# Side-chain swaps in an antibody Fv against a Flavobacteriaceae WYL domain-containing protein

This site on a Flavobacteriaceae WYL domain-containing protein sets opposite charges side by side on an exposed loop. A binder that covers them must replace the water around both and satisfy the neighboring backbone.

Target sequence: MHRNLFIRSINEKLIIKLTFNSIEKGILTRNCIPFDFGPSRRFRDKSQRYHFLVLDGASGRHNLSILPIQIVKIELTEKHFSPSDFIKWKPNWFIKRNWGVYS

Starting Fv: VH: EVQLLESGGGLVQPGGSLRLSCAASGFTFSSYDMSWVRQAPGKGLEWVSSIWPIDGYTYYADSVKGRFTISRDNSKNTLYLQMNSLRAEDTAVYYCARETLPPIDSKTTDAVWGQGTTVTVSS VL: QAVLTQPASLSASPGASASLTCTLRSGIRVGIYSIYWYQQKPGSPPQYLLRYRSDSIKQQGSGVPSRFSGSKDASANAGILLISGLQSEDEADYYCMIYHSLRQVFGGGTKLTVL

In silico complex, binder last:
């Protein structure tokens, strides 16, 4: 359910409205760029996490990596992102995508 | 009835400032992305700036970035555009617009535009 | 190169059909975009007509006659506004728009003349 929407948003380069259960703050809703699903080097447990760039955080843009259980809802928006606007290095993605030079 | 009513336009010299307002009614203002779109005399439509609902994320066309500031007051159902360092090319009718509401896979609401307010930047 | 390109003008007869195109530049593909269409009559603000993403994901603006419809031509990388049964009140400027890099990007507009 959430996985299919997440993959579609990556493939169609759509900003998503993510509602999730933050451990510290409870239920939050944020506008995000979805970019991968897999382990994060920031967490030693090698857990599979969904990775987002949060656009509307109070301190500006920041990465968010959450467990599948933390996702309450994913809503696709009409607004497209461009990978060149936030990717500055050659990526090594877990999820295949057609993002041209940023695939 | 959804209404958007712009005000604050006028004649201003280059380098001057103006603040536009847009009074909204007939819908839950705090739930919608809002934008300013302008139209120079005899020209097409140009997006200027947008602001997201509650968290106030803002973004701008390159032509106005650093000079214009979009803001909203959800308690007053009002959208604002602070325009500084005005130039002749900023001369236009400025429209307040309510953007459509997600999600993409369901019926969205109509985009709605105000009547516009005219800004003239001239010596 | 402009993100969206529209022909500057188009003429058609009353009762006929007009097909207005909105071509996306090379490098962005029409297939994943929702194409928004606006009508503007002289002296008036733009009015929302419709949104078309696909036959299953589309929306007609409130009060917009069914003779206005959207489609896409993938081989031309273009969105299309079809106006059938043209009436004199359809004479207007027509703008397409997409959300691209968060921005609202408008085409240059097409002046439709009904003669």
């Amino acid at each position: 359910m959430h996985r299919n929407l997440f993959i579609r948003s990556i493939n169609e380069k759509l900003i998503i409205k993510l509602t999730f259960n933050s451990i510290e703050k409870g239920i939050l809703t944020r506008n995000c760029i979805p970019f991968d699903f897999g382990p994060s080097r920031r967490f030693r447990d090698k857990s599979q996490r969904y990775h987002f760039l949060v656009l509307d955080g109070a301190s500006g843009r920041h990465n968010l990596s959450i467990l599948p259980i933390q996702i309450v809802k994913i809503e696709l928006t009409e607004k497209h992102f461009s990978p060149s606007d936030f990717i500055k290095w050659k990526p090594n993605w877990f999820i295949k995508r057609n993002w041209g030079v940023y695939s | 009835e959804v209404q958007l009513l712009e005000s604050g336009g006028g004649l201003v010299q280059p380098g001057g400032s103006l603040r536009l307002s847009c009074a909204a009614s007939g819908f839950t203002f705090s739930s919608y992305d809002m934008s300013w779109v302008r139209q120079a005399p005899g020209k097409g439509l140009e997006w200027v700036s947008s602001i997201w609902p509650i968290d106030g994320y803002t973004y701008y066309a390159d032509s106005v970035k650093g000079r214009f500031t979009i803001s909203r007051d959800n308690s007053k159902n009002t959208l604002y555009l602070q325009m500084n360092s005005l130039r002749a090319e900023d001369t236009a009718v400025y429209y307040c617009a309510r953007e459509t509401l997600p999600p993409i896979d369901s019926k969205t609401t109509d985009a709605v535009w105000g009547q516009g307010t005219t800004v003239t930047v001239s010596s | 190169q402009a993100v969206l390109t529209q022909p500057a003008s188009l003429s058609a007869s009353p009762g006929a059909s007009a097909s207005l195109t909105c071509t996306l530049r090379s490098g962005i593909r029409v297939g994943i975009y929702s194409i928004y269409w606006y009508q503007q009559k002289p002296g008036s603000p733009p009015q929302y007509l419709l949104r078309y993403r696909s036959d299953s994901i589309k929306q007609q603006g409130s009060g917009v006659p069914s003779r206005f419809s959207g489609s896409k031509d993938a081989s031309a990388n273009a969105g299309i506004l079809l106006i059938s049964g043209l009436q004199s009140e359809d004479e207007a400027d027509y703008y397409c728009m997409i959300y691209h890099s968060l921005r609202q990007v408008f085409g240059g507009g097409t002046k439709l003349t009904v003669l």

Numbering is sequential along each chain. All structures and binding effects described here are computed, and none is measured.

In the starting design, the first lead, target E78 forms a salt bridge with light-chain R51, while target K79 pairs with heavy-chain D33 and E99. Light-chain CDR-L1 and CDR-L3 meet at target H80.

## Heavy-chain W52T/P102D/I104A

Heavy-chain W52 lies against target N31, L55 and D56, and heavy-chain P102 against target T77. Heavy-chain I104 contacts target L76 and E78 and hydrogen-bonds to L76, backbone to backbone. Computed binding goes down sharply, and no reliable pose emerges. Lost nonpolar contact in CDR-H2 and CDR-H3 is a plausible cause, though the swaps cannot be separated.

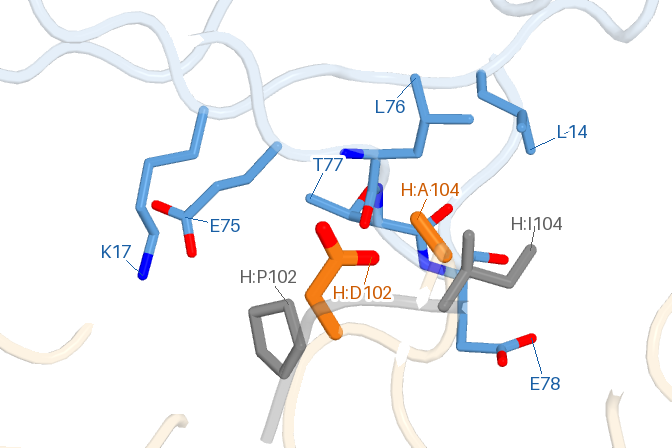
Heavy-chain P102D/I104A laid onto the earlier pose near target L14 and E75 to E78, with old side chains gray, new ones orange and target residues blue. These views use one predicted model apiece and draw its polar contacts as dashes; the text goes by what most predictions agree on, which may be fewer bonds.

## Light-chain S34H

Light-chain S34, in CDR-L1, hydrogen-bonds to target E78. Histidine here is predicted to be deleterious, and the starting design remains the lead. The complex is too uncertain to inspect, but losing the hydroxyl's bond may be costly in this background.

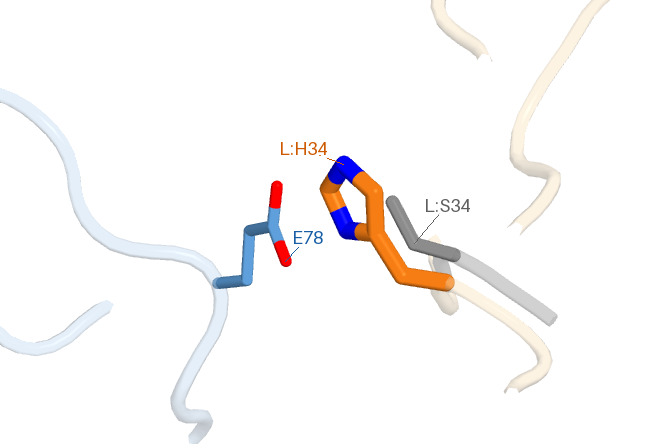
Light-chain S34H beside target E78.

## Heavy-chain W52S and light-chain R29N/S34H

Heavy-chain W52 covers target N31, L55 and D56, light-chain R29 has no stable partner, and light-chain S34 bonds to target E78. This candidate comes out ahead in the prediction and becomes the current lead.

Heavy-chain S52 only grazes target N31, and light-chain H34 rests against target E78. Light-chain L102 gains contact with target F81 and D85, while heavy-chain Y59 loses its bond to target K79 and light-chain Y99 leaves target E78. Since S34H alone is unfavorable, its effect appears to depend on context. Removing the bulky tryptophan may let the Fv settle in a way that accommodates histidine.

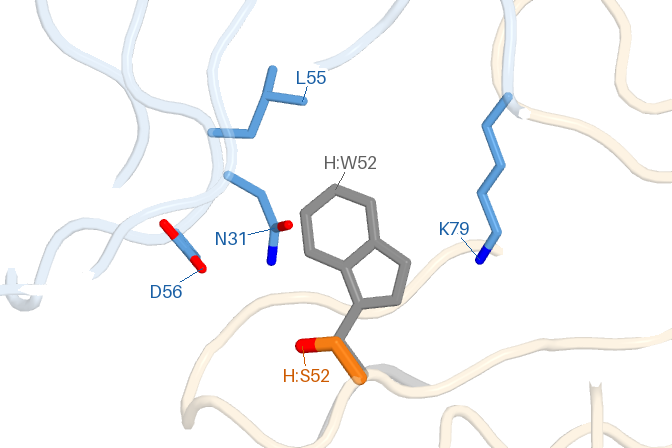
Heavy-chain W52S with target N31, L55, D56 and K79.

## Heavy-chain Y57Q and light-chain I32N/H100T

Heavy-chain Y57 lies over target N31, L55 and D56. Light-chain I32 sits against target E12 and H80, bonding to H80 through its backbone, and light-chain H100 brushes target H80 and S82. By the model, the candidate is far less likely to bind. Its placement is unresolved, but exchanging aromatic and aliphatic surfaces for polar amides probably weakens packing.

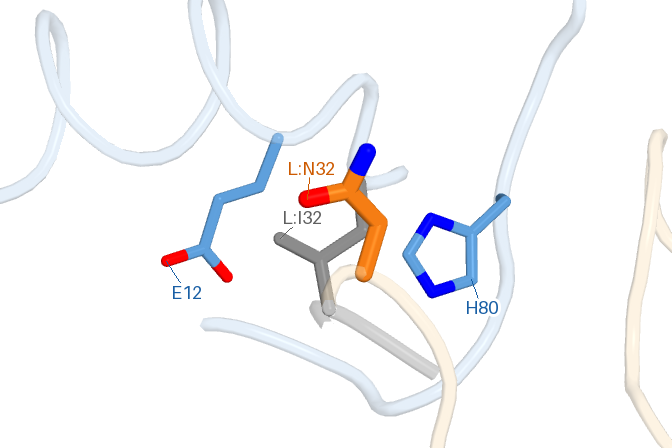
Light-chain I32N laid onto the earlier pose, with target E12 and H80.

## Heavy-chain P53A/Y59V and light-chain I57V

Heavy-chain Y59, in CDR-H2, only skims target I15 and L55, while heavy-chain P53 and light-chain I57 make no lasting contact. Computed binding goes up, and all three swaps are carried forward. None of the new residues steadily touches the target. A like-charge approach between heavy-chain D105 and target E75 disappears, which may help, but the contacts otherwise leave the gain unexplained.

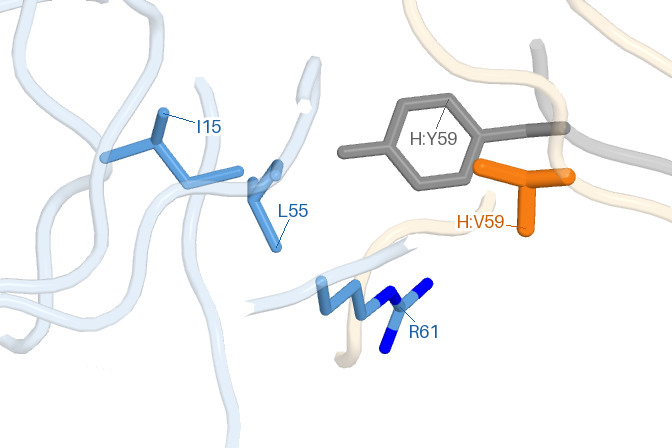
Heavy-chain Y59V with target I15, L55 and R61.

## Heavy-chain T108H and light-chain I32R/H34S

Heavy-chain T108 has no regular partner, light-chain I32 meets target E12 and H80, and light-chain H34 lies on target E78. The combination is predicted to be strongly deleterious and gives no dependable structure. Arginine could in principle pair with target E12, but may fit poorly where the compact isoleucine sits. Losing the histidine contact may also contribute.

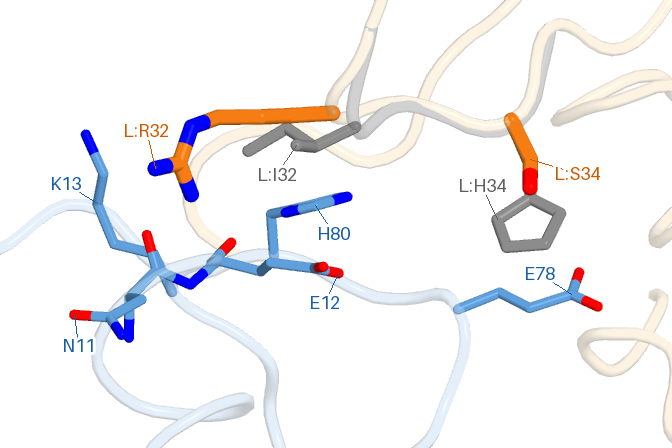
Light-chain I32R/H34S laid onto the earlier pose near target E12, E78 and H80.

## Heavy-chain S52W/K107P and light-chain R53K

Heavy-chain S52 lightly touches target N31 and D56, and heavy-chain K107 holds no contact. Light-chain R53, in CDR-L2, forms a salt bridge with target E12 near the like-charged target R8. The candidate falls far behind in the prediction.

The pose shifts: heavy-chain W52 now leans on target L55 and R61, heavy-chain Y57 leaves target N31, and light-chain K53 finds no steady partner. Both the restored bulk and the lost salt bridge are plausible causes.

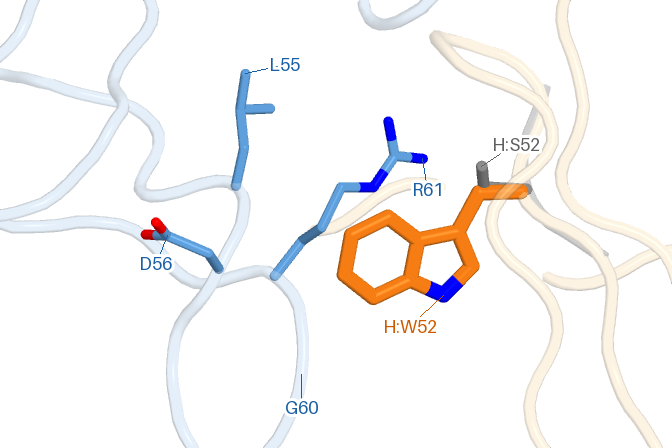
Heavy-chain S52W near target L55, D56, G60 and R61, with the old binder laid onto the new pose.

## Heavy-chain T100A and light-chain I32N/S101G

Heavy-chain T100 just reaches target E78, and light-chain I32 contacts target E12 and H80. Light-chain S101, in CDR-L3, shares a backbone hydrogen bond with target H80 and also bonds to target S82. Computed binding drops steeply, leaving no trustworthy pose. Glycine may loosen CDR-L3 while asparagine removes nonpolar contact from the same target histidine.

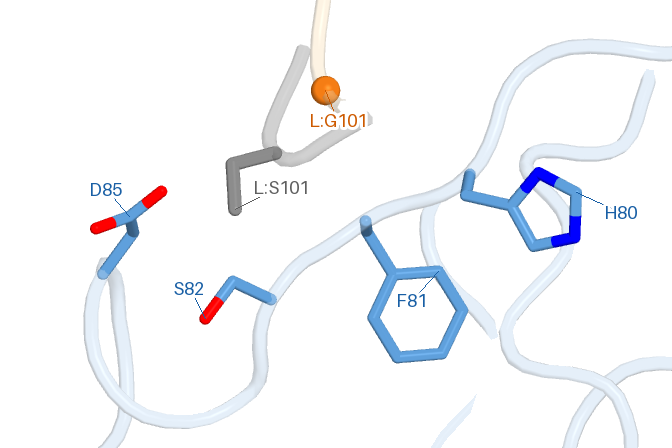
Light-chain S101G with target H80, F81, S82 and D85.

## Light-chain R53V/Y99H/S101D

Light-chain R53 pairs with target E12, light-chain Y99 lies along target K79, and light-chain S101 bonds to target H80 and S82. The model rates this candidate much less likely to bind and cannot place it firmly. A lost salt bridge, a smaller ring and an added negative charge could each contribute.

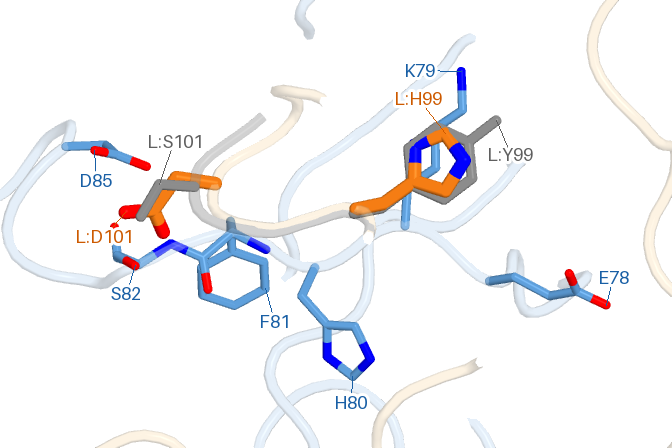
Light-chain Y99H/S101D laid onto the earlier pose, with target E78 to S82 and D85.

## Light-chain I32Y/H34S/R53Y

Light-chain I32 touches target E12 and H80, light-chain H34 touches target E78, and light-chain R53 bridges to target E12. The predicted effect is large and deleterious. No clear complex forms, but the tyrosines may crowd target E12 while depriving it of a positive partner.

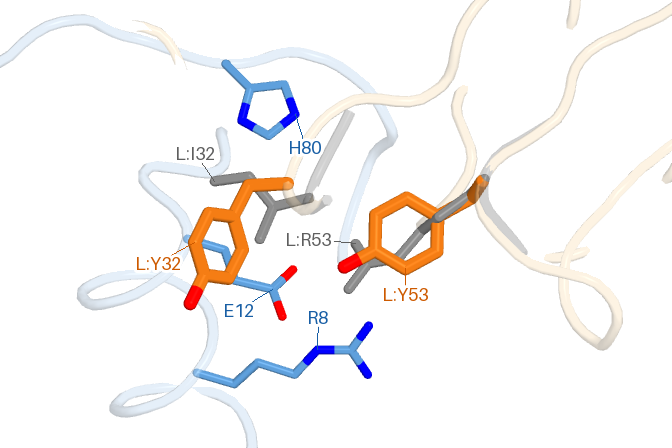
Light-chain I32Y/R53Y laid onto the earlier pose, with target R8, E12 and H80.

## Light-chain S101D

This swap changes only light-chain S101, the hydrogen-bond partner of target H80 and S82. Computed binding goes far down, with no settled pose. The carboxylate is probably repelled by nearby target D85 or is costly to bury. This swap could by itself account for the loss with R53V/Y99H/S101D, although that does not show the other two to be harmless.

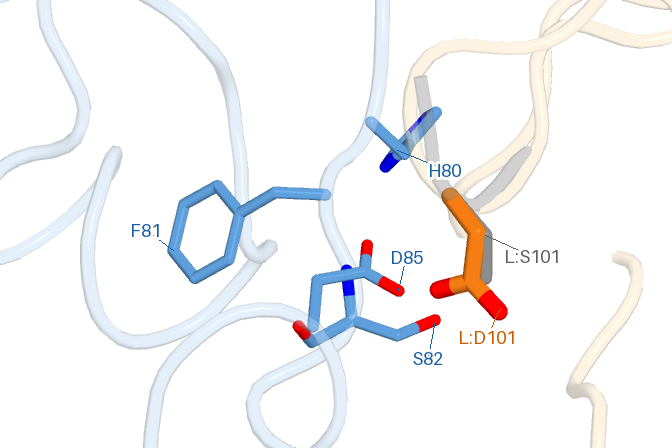
Light-chain S101D laid onto the earlier pose, with target H80, F81, S82 and D85.

## Heavy-chain Y32H/T100S and light-chain I32Y

Heavy-chain Y32 makes no persistent contact, heavy-chain T100 grazes target E78, and light-chain I32 fits against target E12 and H80. The candidate comes out far behind in the prediction, and its geometry is uncertain. I32Y is the likeliest cause, because it alone alters a substantial contact, but it is not isolated.

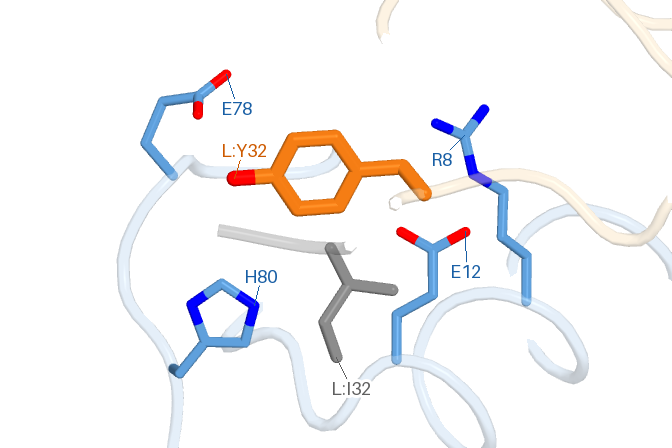
Light-chain I32Y with target R8, E12, E78 and H80.

## Heavy-chain E99V and light-chain Y33L/R51K

Heavy-chain E99 forms a salt bridge with target K79, and light-chain Y33 rests on target H80. Light-chain R51, a framework residue, lies against target E78 and pairs with its charge. These swaps are predicted to be severely deleterious, and no credible pose results. Both loop charges may be less well compensated, since valine is neutral and lysine lacks arginine's broad hydrogen-bonding group.

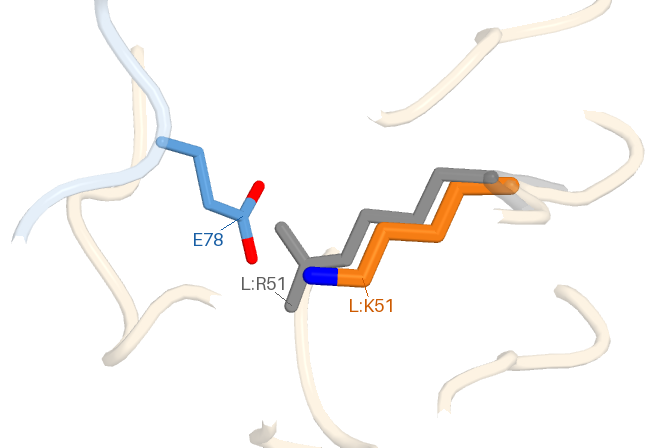
Light-chain R51K laid onto the earlier pose beside target E78.

## Light-chain Y36H

Light-chain Y36 hydrogen-bonds to target E78 in the current lead. With histidine, the Fv is more likely to bind, by the model, and the swap is kept.

Light-chain H36 preserves the bond. Heavy-chain T100 gains a hydrogen bond to target E78, heavy-chain I54 gains contact with target R30 and N31, and light-chain R51 no longer lies against target E78. The shorter side chain may allow closer seating while still satisfying the carboxylate.

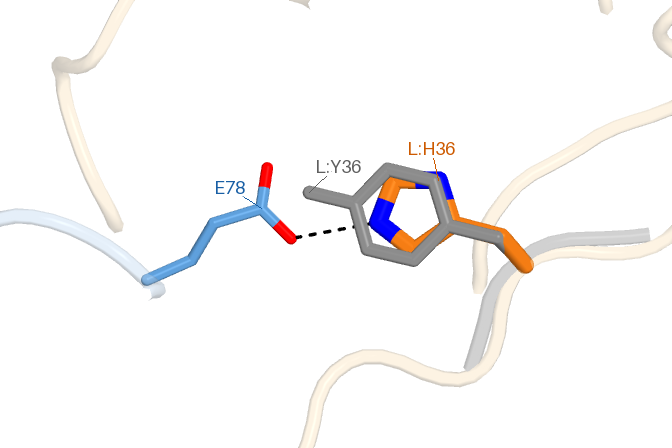
Light-chain Y36H beside target E78.

## Heavy-chain I104F and light-chain I32Y/H36S

Heavy-chain I104 nestles among target L14, L76, T77 and E78, with a backbone bond to L76. Light-chain I32 contacts target E12 and H80, and light-chain H36 bonds to target E78. Computed binding falls heavily, without a well-defined complex. The aromatic rings may overfill spaces suited to isoleucine, and serine is probably too short to reach the glutamate.

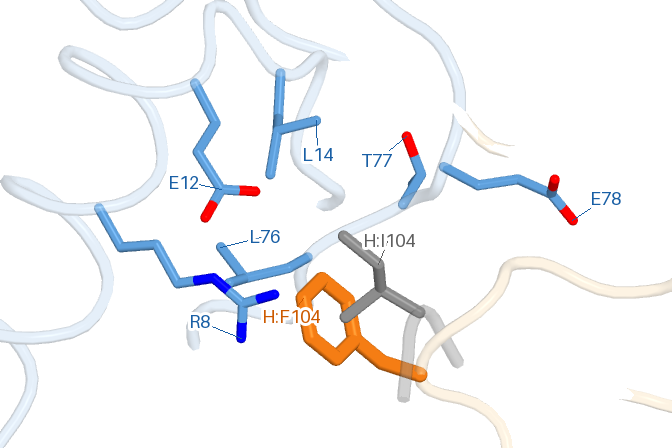
Heavy-chain I104F laid onto the earlier pose near target L14, L76, T77 and E78.

## Heavy-chain W52S/P53A/Y59V and light-chain R29N/S34H/Y36H/I57V

The best design carries these seven swaps. It comes out far ahead of the start in the prediction, with a confidently modelled interface.

Final Fv: VH: EVQLLESGGGLVQPGGSLRLSCAASGFTFSSYDMSWVRQAPGKGLEWVSSISAIDGYTVYADSVKGRFTISRDNSKNTLYLQMNSLRAEDTAVYYCARETLPPIDSKTTDAVWGQGTTVTVSS VL: QAVLTQPASLSASPGASASLTCTLRSGINVGIYHIHWYQQKPGSPPQYLLRYRSDSVKQQGSGVPSRFSGSKDASANAGILLISGLQSEDEADYYCMIYHSLRQVFGGGTKLTVL

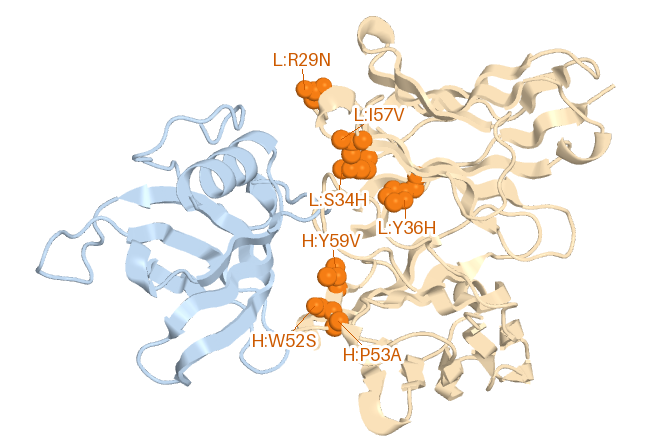
The whole final complex, with the target pale blue, the binder pale orange and side chains that differ from the start as orange spheres.

## What the predictions favor

The predictions favor a binder built around target L76 to H80. Target K79 takes acidic partners at heavy-chain D33 and E99, with light-chain Y99 alongside. Target E78 suits compact hydrogen-bonding groups at light-chain H36 and heavy-chain T100. Light-chain H34 also contacts it, but is predicted to be deleterious when introduced alone.

Backbone bonds hold target L76 through heavy-chain I104, and target H80 through light-chain I32, S101 and L102. The favored side chains are aliphatic at heavy-chain 104 and light-chain 32 and 102, with a small, neutral hydroxyl at light-chain 101. At the edges, light-chain R53 pairs with target E12, heavy-chain D105 pairs with target R8, and the small heavy-chain S52 bonds to target N31.

The clearest thing to avoid is aspartate at light-chain 101. Every candidate replacing light-chain I32, light-chain R53 or heavy-chain I104 also loses much computed binding, although those swaps always come with others, so their individual importance remains an inference.